Engineer: The target is dephospho-CoA kinase, and the binder is a nanobody.

Target sequence: MIICVCGMIGAGKSLYCKGKNGIVSDCDELGDKEKQLDFTLENELKSENIYHITCYPTQKEREIFKNMDVKYIWINTTYSQCRNNILRRGRERDLKNMVAVLQRNEDILNRYLHSEIRFEVIDIFQTNERW

Starting nanobody: QVQLQESGGGLVQAGGSLRLSCAASGRTSSLHTVGWFRQAPGKEREFVTAILLNQGFANYADSVKGRFTISRDNAKNTAYLQMNSLKPEDTAVYYCAGSADGPSTRPSGYDYWGQGTQVTVSS

Modelled complex:
Amino acid sequence: MIICVCGMIGAGKSLYCKGKNGIVSDCDELGDKEKQLDFTLENELKSENIYHITCYPTQKEREIFKNMDVKYIWINTTYSQCRNNILRRGRERDLKNMVAVLQRNEDILNRYLHSEIRFEVIDIFQTNERW
Amino acid sequence: QVQLQESGGGLVQAGGSLRLSCAASGRTSSLHTVGWFRQAPGKEREFVTAILLNQGFANYADSVKGRFTISRDNAKNTAYLQMNSLKPEDTAVYYCAGSADGPSTRPSGYDYWGQGTQVTVSS
């Protein structure tokens, strides 16, 4: 099964995948999203689960995954907690470009808010603002 | 489970305002998202707005942007829909919806539904 691991930059998507029994497909390690997608498709039958890490699935990913055994999860780290995570443990590239990273997180969150995908919500960092 | 109860509907003149409430009871800590949908006679139930309970961010249908505002009071387990500048085309039964999953613009994204409250906007 493909597990599409979604969330903002700094949400903890890689942390969620750490220690999971399965193959991890990460664009940051594979170079670009097309190579990542090819890797996911080539390896989806080689393990019970393949963890496809993305901030939000692209139109191409959604179209290809539509006819596959896929689960979408959202790493439910708040915008402010993501900012704090980036500041504390962020890459030098992200720290140099914090305005752009935060703007991208606003775009990712907006896509999530407008989504037609039913995401299973996963909490990694406790912040209890639920009812 | 979770029970949702709408209130605040009624008859109002075009240009007027109404405030709807959605009170949640039961296992309310399982909710992540609250939304509002509406259904006019002979039409399918359509998305109006949704709010993330943990952050307060909201999404609005284009037809209501700038006129409607969703808010929540987590201490009271209640969501509100402030409807301003009402138009006859806003006439519908308004439904509160809740989900333990992420937000959705589709009714199928929500597991809990209120009974609905009628909003009628006269010209």
């Amino acid at each position: 099964m493909i597990i599409c691991v979604c969330g903002m930059i700094g949400a903890g998507k890689s942390l969620y995948c750490k220690g999971k029994n399965g193959i991890v497909s990460d664009c940051d390690e594979l170079g670009d999203k097309e190579k990542q997608l090819d890797f996911t498709l080539e390896n989806e039958l080689k393990s019970e689960n393949i963890y496809h890490i993305t901030c939000y699935p692209t139109q191409k990913e959604r179209e290809i995954f539509k006819n596959m055994d896929v689960k979408y999860i959202w790493i439910n780290t708040t915008y402010s907690q993501c900012r704090n995570n980036i500041l504390r443990r962020g890459r030098e590239r992200d720290l140099k470009n914090m305005v752009a990273v935060l703007q991208r997180n606003e775009d990712i969150l907006n896509r999530y808010l407008h989504s037609e995908i039913r995401f299973e919500v996963i909490d990694i960092f406790q912040t209890n603002e639920r009812w | 489970q979770v029970q949702l109860q709408e209130s605040g509907g009624g008859l109002v003149q075009a240009g007027g305002s109404l405030r709807l409430s959605c009170a949640a009871s039961g296992r309310t800590s399982s909710l992540h998202t609250v939304g509002w949908f509406r259904q006019a006679p002979g039409k399918e139930r359509e998305f109006v707005t949704a709010i993330l309970l943990n952050q307060g961010f909201a999404n609005y249908a284009d037809s209501v942007k700038g006129r409607f505002t969703i808010s929540r009071d987590n201490a009271k387990n209640t969501a509100y829909l402030q409807m301003n500048s009402l138009k006859p085309e806003d006439t519908a039964v308004y439904y509160c919806a809740g989900s333990a999953d992420g937000p959705s613009t589709r009714p199928s994204g929500y597991d809990y539904w209120g009974q609905g409250t009628q909003v009628t906007v006269s010209s």

Where does the nanobody sit?

Analyst: Mostly on loops and a helix near the target's C-terminus. All structures and binding outcomes here are computed, not measured. Numbering runs sequentially along each chain, with no antibody scheme. CDR1, CDR2 and framework residues surround target Trp131. CDR2 also reaches target Asn76, Tyr79 and Leu113, while CDR3 follows the target from Tyr112 to Phe119.

Engineer: Each round builds on the best design so far. Estimate whether S29M, T105H and R106Y together improve, impair or maintain binding.

Analyst: They likely impair it severely. Binder Ser29 only grazes the target, but Thr105 rests on target His114 and shares a backbone hydrogen bond with Ser115, and binder Arg106 forms a salt bridge with target Glu116. The variant has no reliable pose. Bulky rings may disturb CDR3, but no single replacement can be blamed.

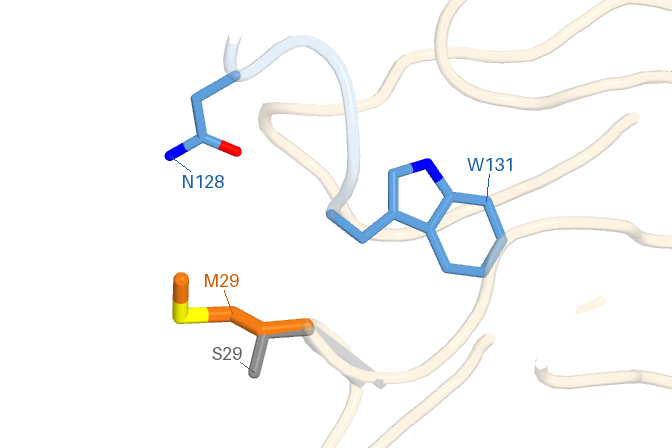
S29M laid onto the earlier pose near target Asn128 and Trp131, with the old side chain gray, the new one orange and target residues blue. These views use one predicted model apiece and draw its polar contacts as dashes; a bond that most other predictions lack is treated as absent in the text.

Engineer: Do Q55R, S104N and T105V tend to improve or spoil binding?

Analyst: They are predicted to spoil it badly. Binder Gln55 lies against target Thr78 and hydrogen-bonds to the Tyr79 backbone, while binder Ser104 brushes target Ser115 and Glu116. With Thr105 also replaced, both CDR2 and CDR3 may lose their fit, though the new pose is too uncertain to tell.

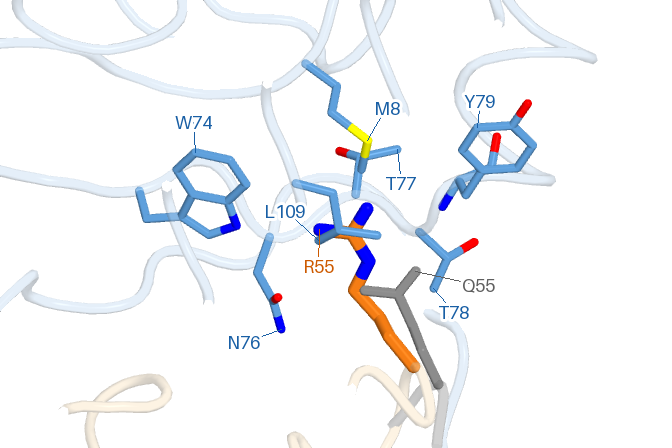
Q55R laid onto the earlier pose near target Thr78, Tyr79 and Leu109.

Engineer: Give me a call on L53M: keep, cut or indifferent?

Analyst: Cut; predicted binding worsens. Binder Leu53 belongs to the largely nonpolar pocket around target Trp131. Methionine is also nonpolar, but longer and more flexible. Its contacts are unresolved, so I can only infer that leucine's branched shape suits the ring better.

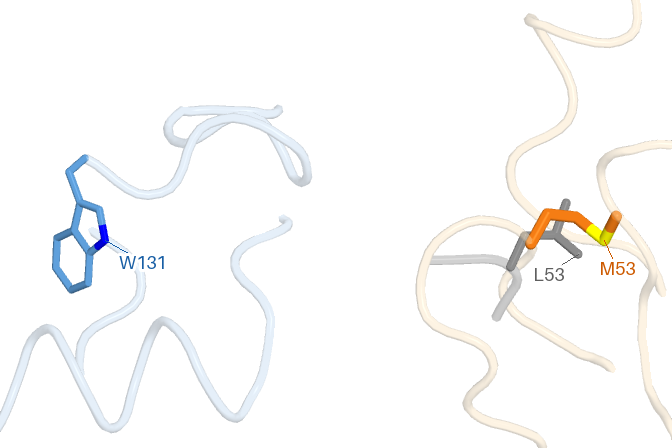
L53M beside target Trp131.

Engineer: What is your estimate for N54Y, G102H and S108W?

Analyst: They likely impair binding greatly. Binder Asn54 hydrogen-bonds to target Asn76, and the backbones of binder Gly102 and Ser108 bond to target Phe119 and Arg118, respectively. Large rings could crowd these close approaches, but the variant cannot be placed with confidence, and the effects cannot be separated.

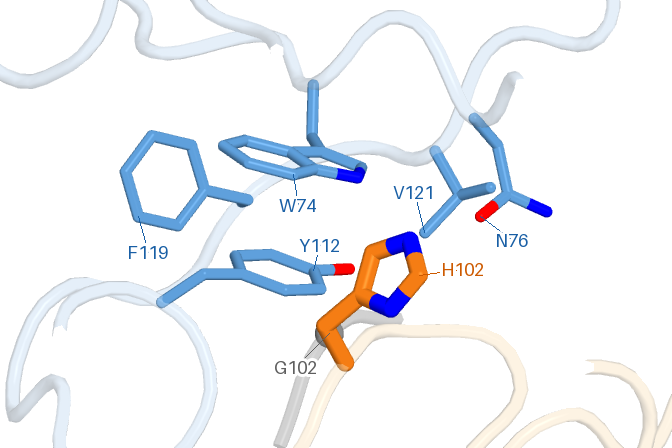
G102H laid onto the earlier pose near target Tyr112, Phe119 and Val121.

Engineer: Does N59I tend to help or harm?

Analyst: It is expected to harm binding. Asn59 in CDR2 sits against target Leu113 and His114, hydrogen-bonding to the leucine's backbone and to the histidine. No dependable pose emerges for isoleucine, but its side chain cannot make those bonds, which probably explains the loss.

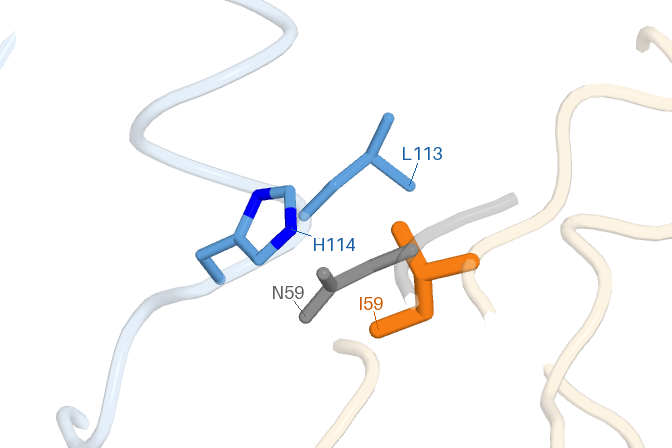
N59I beside target Leu113 and His114.

Engineer: Keep, cut or indifferent on L53D?

Analyst: Cut; computed binding falls sharply, further than with methionine. The new arrangement is uncertain, but aspartate puts a charge where leucine offered target Trp131 a nonpolar surface. Burying that charge is probably costly.

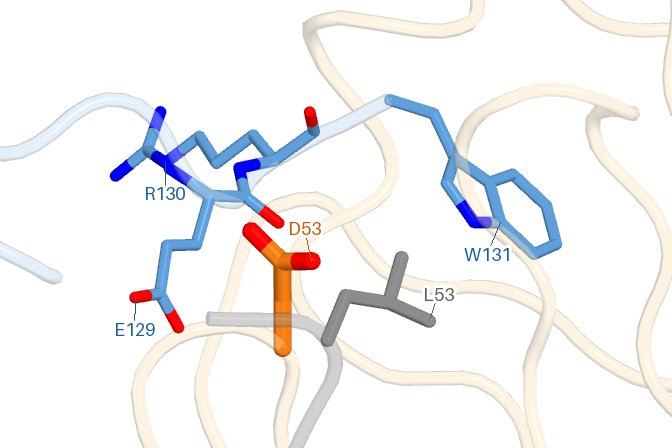
L53D laid onto the earlier pose near target Glu129, Arg130 and Trp131.

Engineer: Would Q55V improve, impair or maintain binding?

Analyst: It likely impairs it. Binder Gln55 has the length to lie along target Thr78 and an amide that can bond to the Tyr79 backbone. Valine has neither feature, a plausible cause, although its own contacts cannot be established.

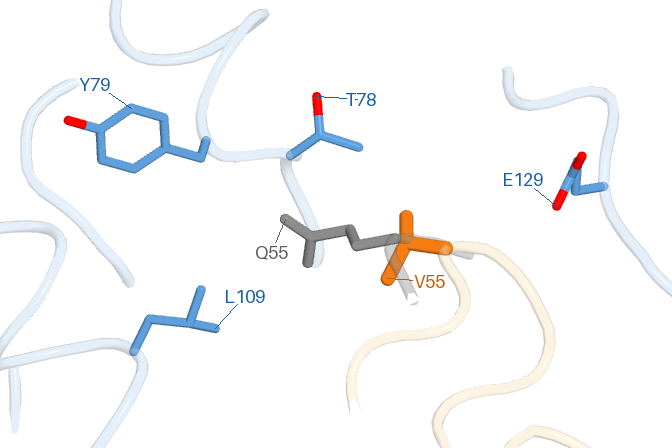
Q55V near target Thr78, Tyr79 and Leu109.

Engineer: Let me know which way S108L tends.

Analyst: Neither way, by the prediction. This CDR3 position bonds to target Arg118 through its backbone, and leucine preserves that bond, so the side chain seems to matter little. Serine stays.

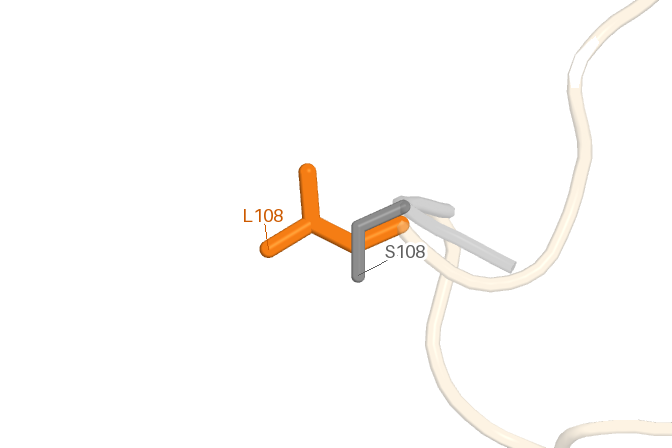
S108L, with no target residue close enough to draw.

Engineer: Your call on N54L?

Analyst: Cut; modelled binding worsens. Leucine is about the size of binder Asn54 but lacks the amide for bonding to target Asn76. That suggests polarity matters here, though there is no trustworthy pose to confirm it.

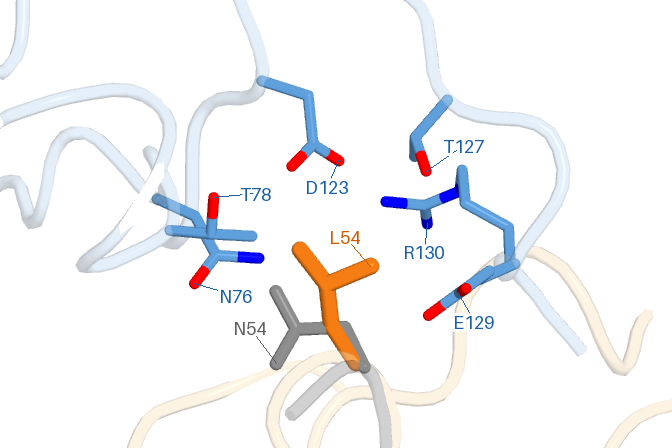
N54L near target Asn76, Thr78 and Glu129.

Engineer: Estimate the effect of Y110W.

Analyst: It likely improves binding, and this becomes the best design so far. Tyr110 in CDR3 has no consistent target contact, and tryptophan only skims target Arg118. Meanwhile, binder Ser108 loses its backbone bond to that arginine. These contacts don't explain the gain.

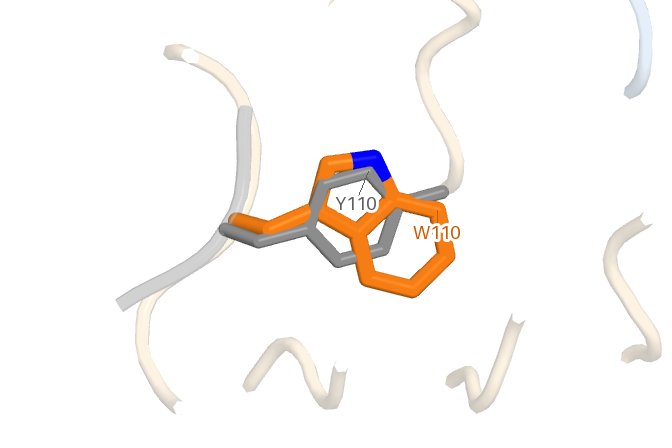
Y110W, with no target residue close enough to draw.

Engineer: Does D101A tend to improve or spoil binding?

Analyst: It is predicted to improve it greatly, and it is carried forward with Y110W. Binder Asp101 forms a salt bridge with target Arg118, but also presses against Phe119 and the negatively charged Glu120. Alanine simply rests on Arg118, and the backbone of binder Gly109 gains a hydrogen bond to that arginine. Perhaps holding aspartate away from water and near another acid costs more than its salt bridge returns.

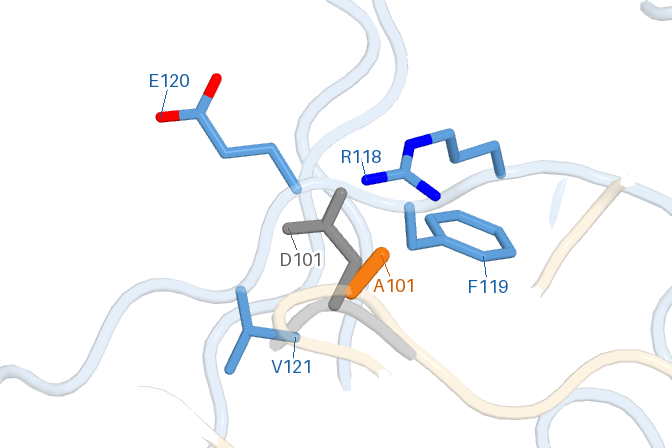
D101A beside target Arg118, Phe119, Glu120 and Val121.

Engineer: Is L52D a keep, a cut or indifferent?

Analyst: Cut; predicted binding weakens. Binder Leu52 covers target Tyr112 and Leu113, whereas aspartate leaves them and merely brushes Asn76. Binder Asn54 also loses a bond to the target Asn76 backbone. Binder His32, Asn54 and Phe57 pick up contacts with target Asn76, Thr127 and Leu113, respectively, but these apparently cannot replace leucine's nonpolar fit against the helix.

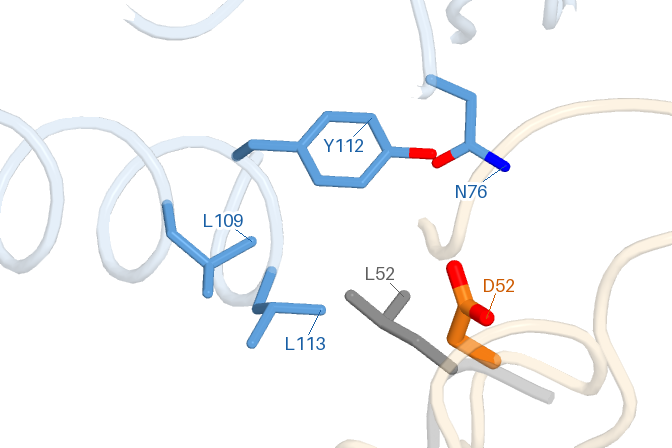
L52D near target Asn76, Tyr112 and Leu113.

Engineer: Does A100S improve, impair or maintain binding?

Analyst: It likely maintains it. Binder Ala100 grazes target Val121, and serine adds only a faint touch on Arg118. Either small residue seems to fit, and the best design so far is unchanged.

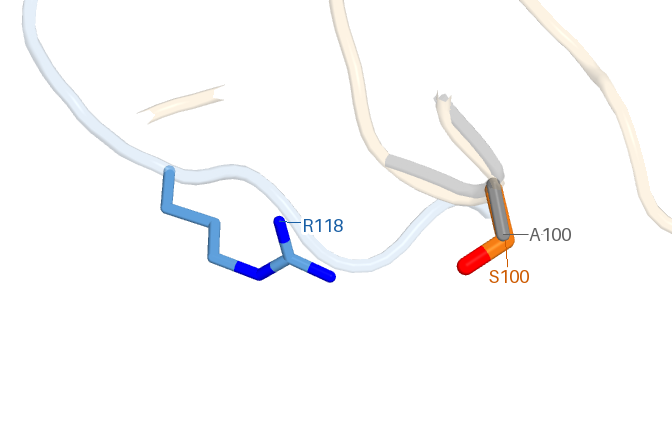
A100S near target Arg118.

Engineer: Which way do F57S, A100S and R106L tend together?

Analyst: Toward better predicted binding, so all three are carried forward. Binder Phe57 lies against target Tyr79 and Leu109, while serine hardly reaches Leu109 and Leu113. Binder Leu106 stays against target Glu116 but gives up arginine's salt bridge, and binder Ser100 remains peripheral. The contacts offer no clear reason for the gain. A100S was neutral alone, which hints at the other replacements, but neither is isolated.

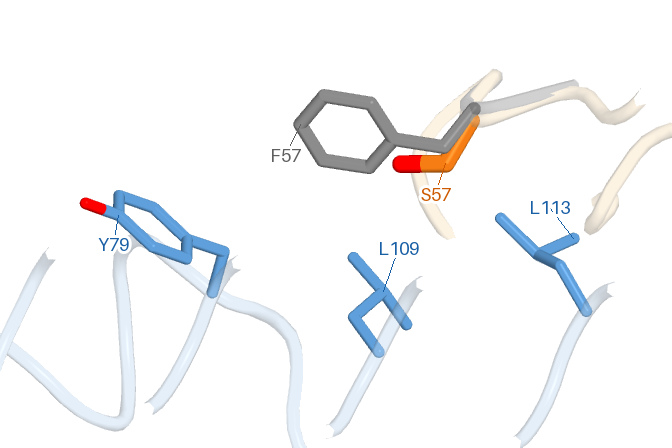
F57S near target Tyr79, Leu109 and Leu113.

Engineer: Give me a call on G102A, L106I and G109H.

Analyst: Cut; computed binding worsens. Binder Ala102 meets target Tyr112 and Phe119 but loses glycine's backbone bond with Phe119. Binder Thr105 lets go of target His114 and Ser115, and binder Ala101 leaves target Arg118. The new Ile106 and His109 retain their predecessors' contacts. Even a methyl group at binder position 102 may displace the loop, although this round doesn't isolate it.

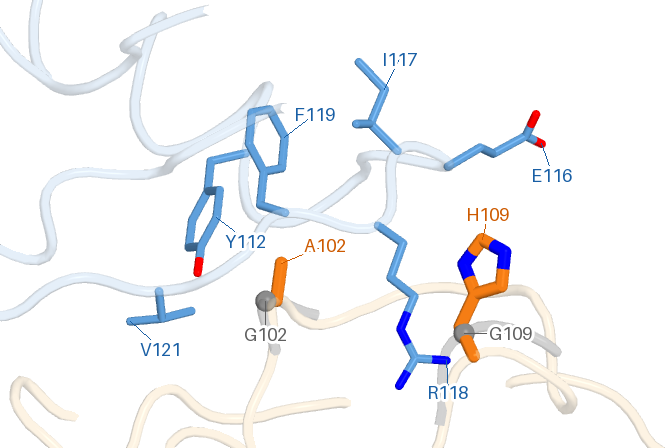
G102A and G109H near target Tyr112, Glu116, Arg118 and Phe119.

Engineer: Estimate what A58T, A101R and G102D do to binding.

Analyst: They likely impair it severely. Binder position 58 only skims target Leu113 either way. Binder Arg101 brings a positive charge close to target Arg118, while binder Asp102 forms a salt bridge with it. Both new residues bond to the target Phe119 backbone, but glycine's backbone-to-backbone pairing disappears. Binder Thr105 again loses its contacts, and binder Asn54 loses its bond to target Asn76. Repulsion and a shifted loop plausibly outweigh the added bonds.

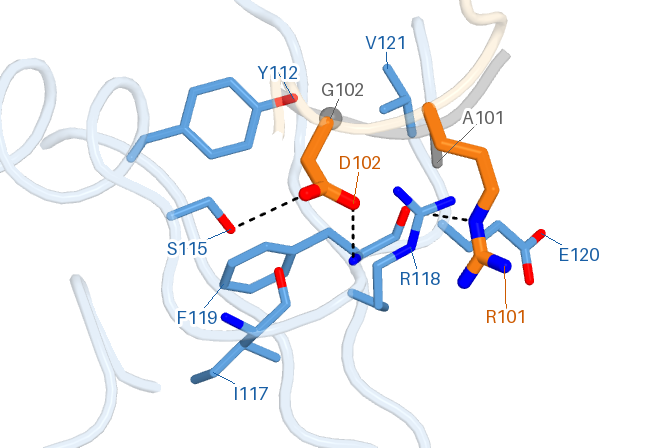
G102D and A101R near target Tyr112, Arg118 and Phe119.

Engineer: Does S104D tend to improve or spoil binding?

Analyst: It seems to do neither in the prediction. Binder Ser104 lightly touches target Ser115 and Glu116, and aspartate settles against Glu116. Closer contact may be offset by the like charges. Serine stays.

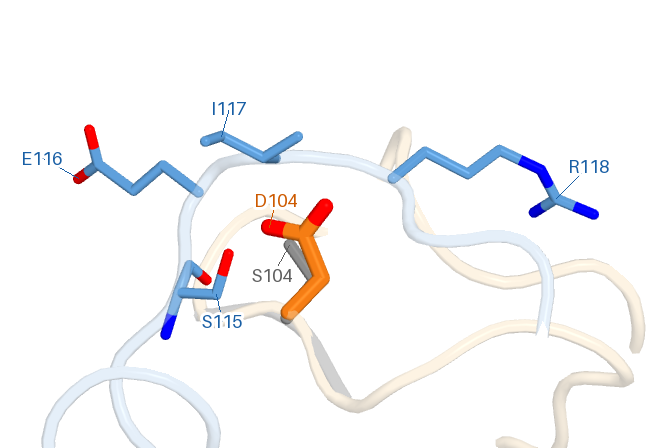
S104D near target Ser115 and Glu116.

Engineer: And G109R: keep, cut or indifferent?

Analyst: Indifferent; predicted binding is flat, so glycine stays. The new arginine retains the backbone bond to target Arg118, lies against that residue and bonds to the target Glu116 backbone. Binder Ser104 also gains a bond to the target Ser115 backbone. Fixing a flexible, positive side chain beside another arginine may cancel these gains.

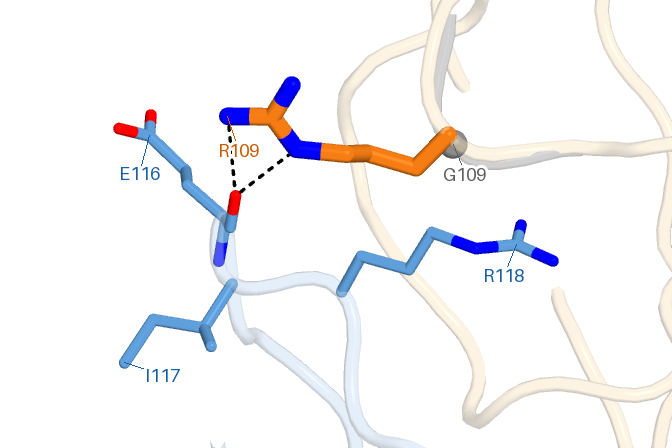
G109R beside target Glu116, Ile117 and Arg118.

Engineer: Which design is best overall?

Analyst: The one carrying F57S, A100S, D101A, R106L and Y110W. It is predicted to bind far better than the start, and its interface is modelled with confidence.

Final nanobody: QVQLQESGGGLVQAGGSLRLSCAASGRTSSLHTVGWFRQAPGKEREFVTAILLNQGSANYADSVKGRFTISRDNAKNTAYLQMNSLKPEDTAVYYCAGSSAGPSTLPSGWDYWGQGTQVTVSS

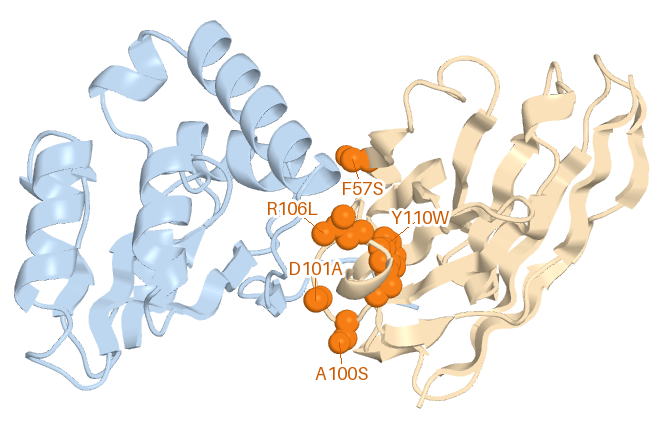
The whole final complex, with the target pale blue, the binder pale orange and side chains that differ from the start as orange spheres.

Engineer: What does this target want from a binder?

Analyst: The predictions favor a largely nonpolar pocket for target Trp131, formed by binder Ala24, Thr28, Leu31, Val34, Leu53, Asn74, Asn77 and Ala79, with leucine preferred at 53 over methionine and especially aspartate. Target Tyr112 and Leu113 take nonpolar cover from binder Leu52 and Pro103. Beside these patches, binder Asn54, Gln55 and Asn59 fare better as hydrogen-bonding amides than as the nonpolar residues tried.

In CDR3, they favor keeping the backbones of Gly102 and Thr105 paired with target Phe119 and Ser115. Near target Arg118, alanine is much preferred to aspartate at binder position 101, while binder Asp111 supplies a salt bridge. Binder Trp110 is also favored, as are Ser57, Ser100 and Leu106 as a set, for unclear reasons.

They argue against charges at binder positions 52 and 53 and against losing the CDR2 amides. Less certainly, since those rounds combine replacements, they disfavor arginine at 101 and added bulk at 102. Extra contacts alone do not ensure better predicted binding.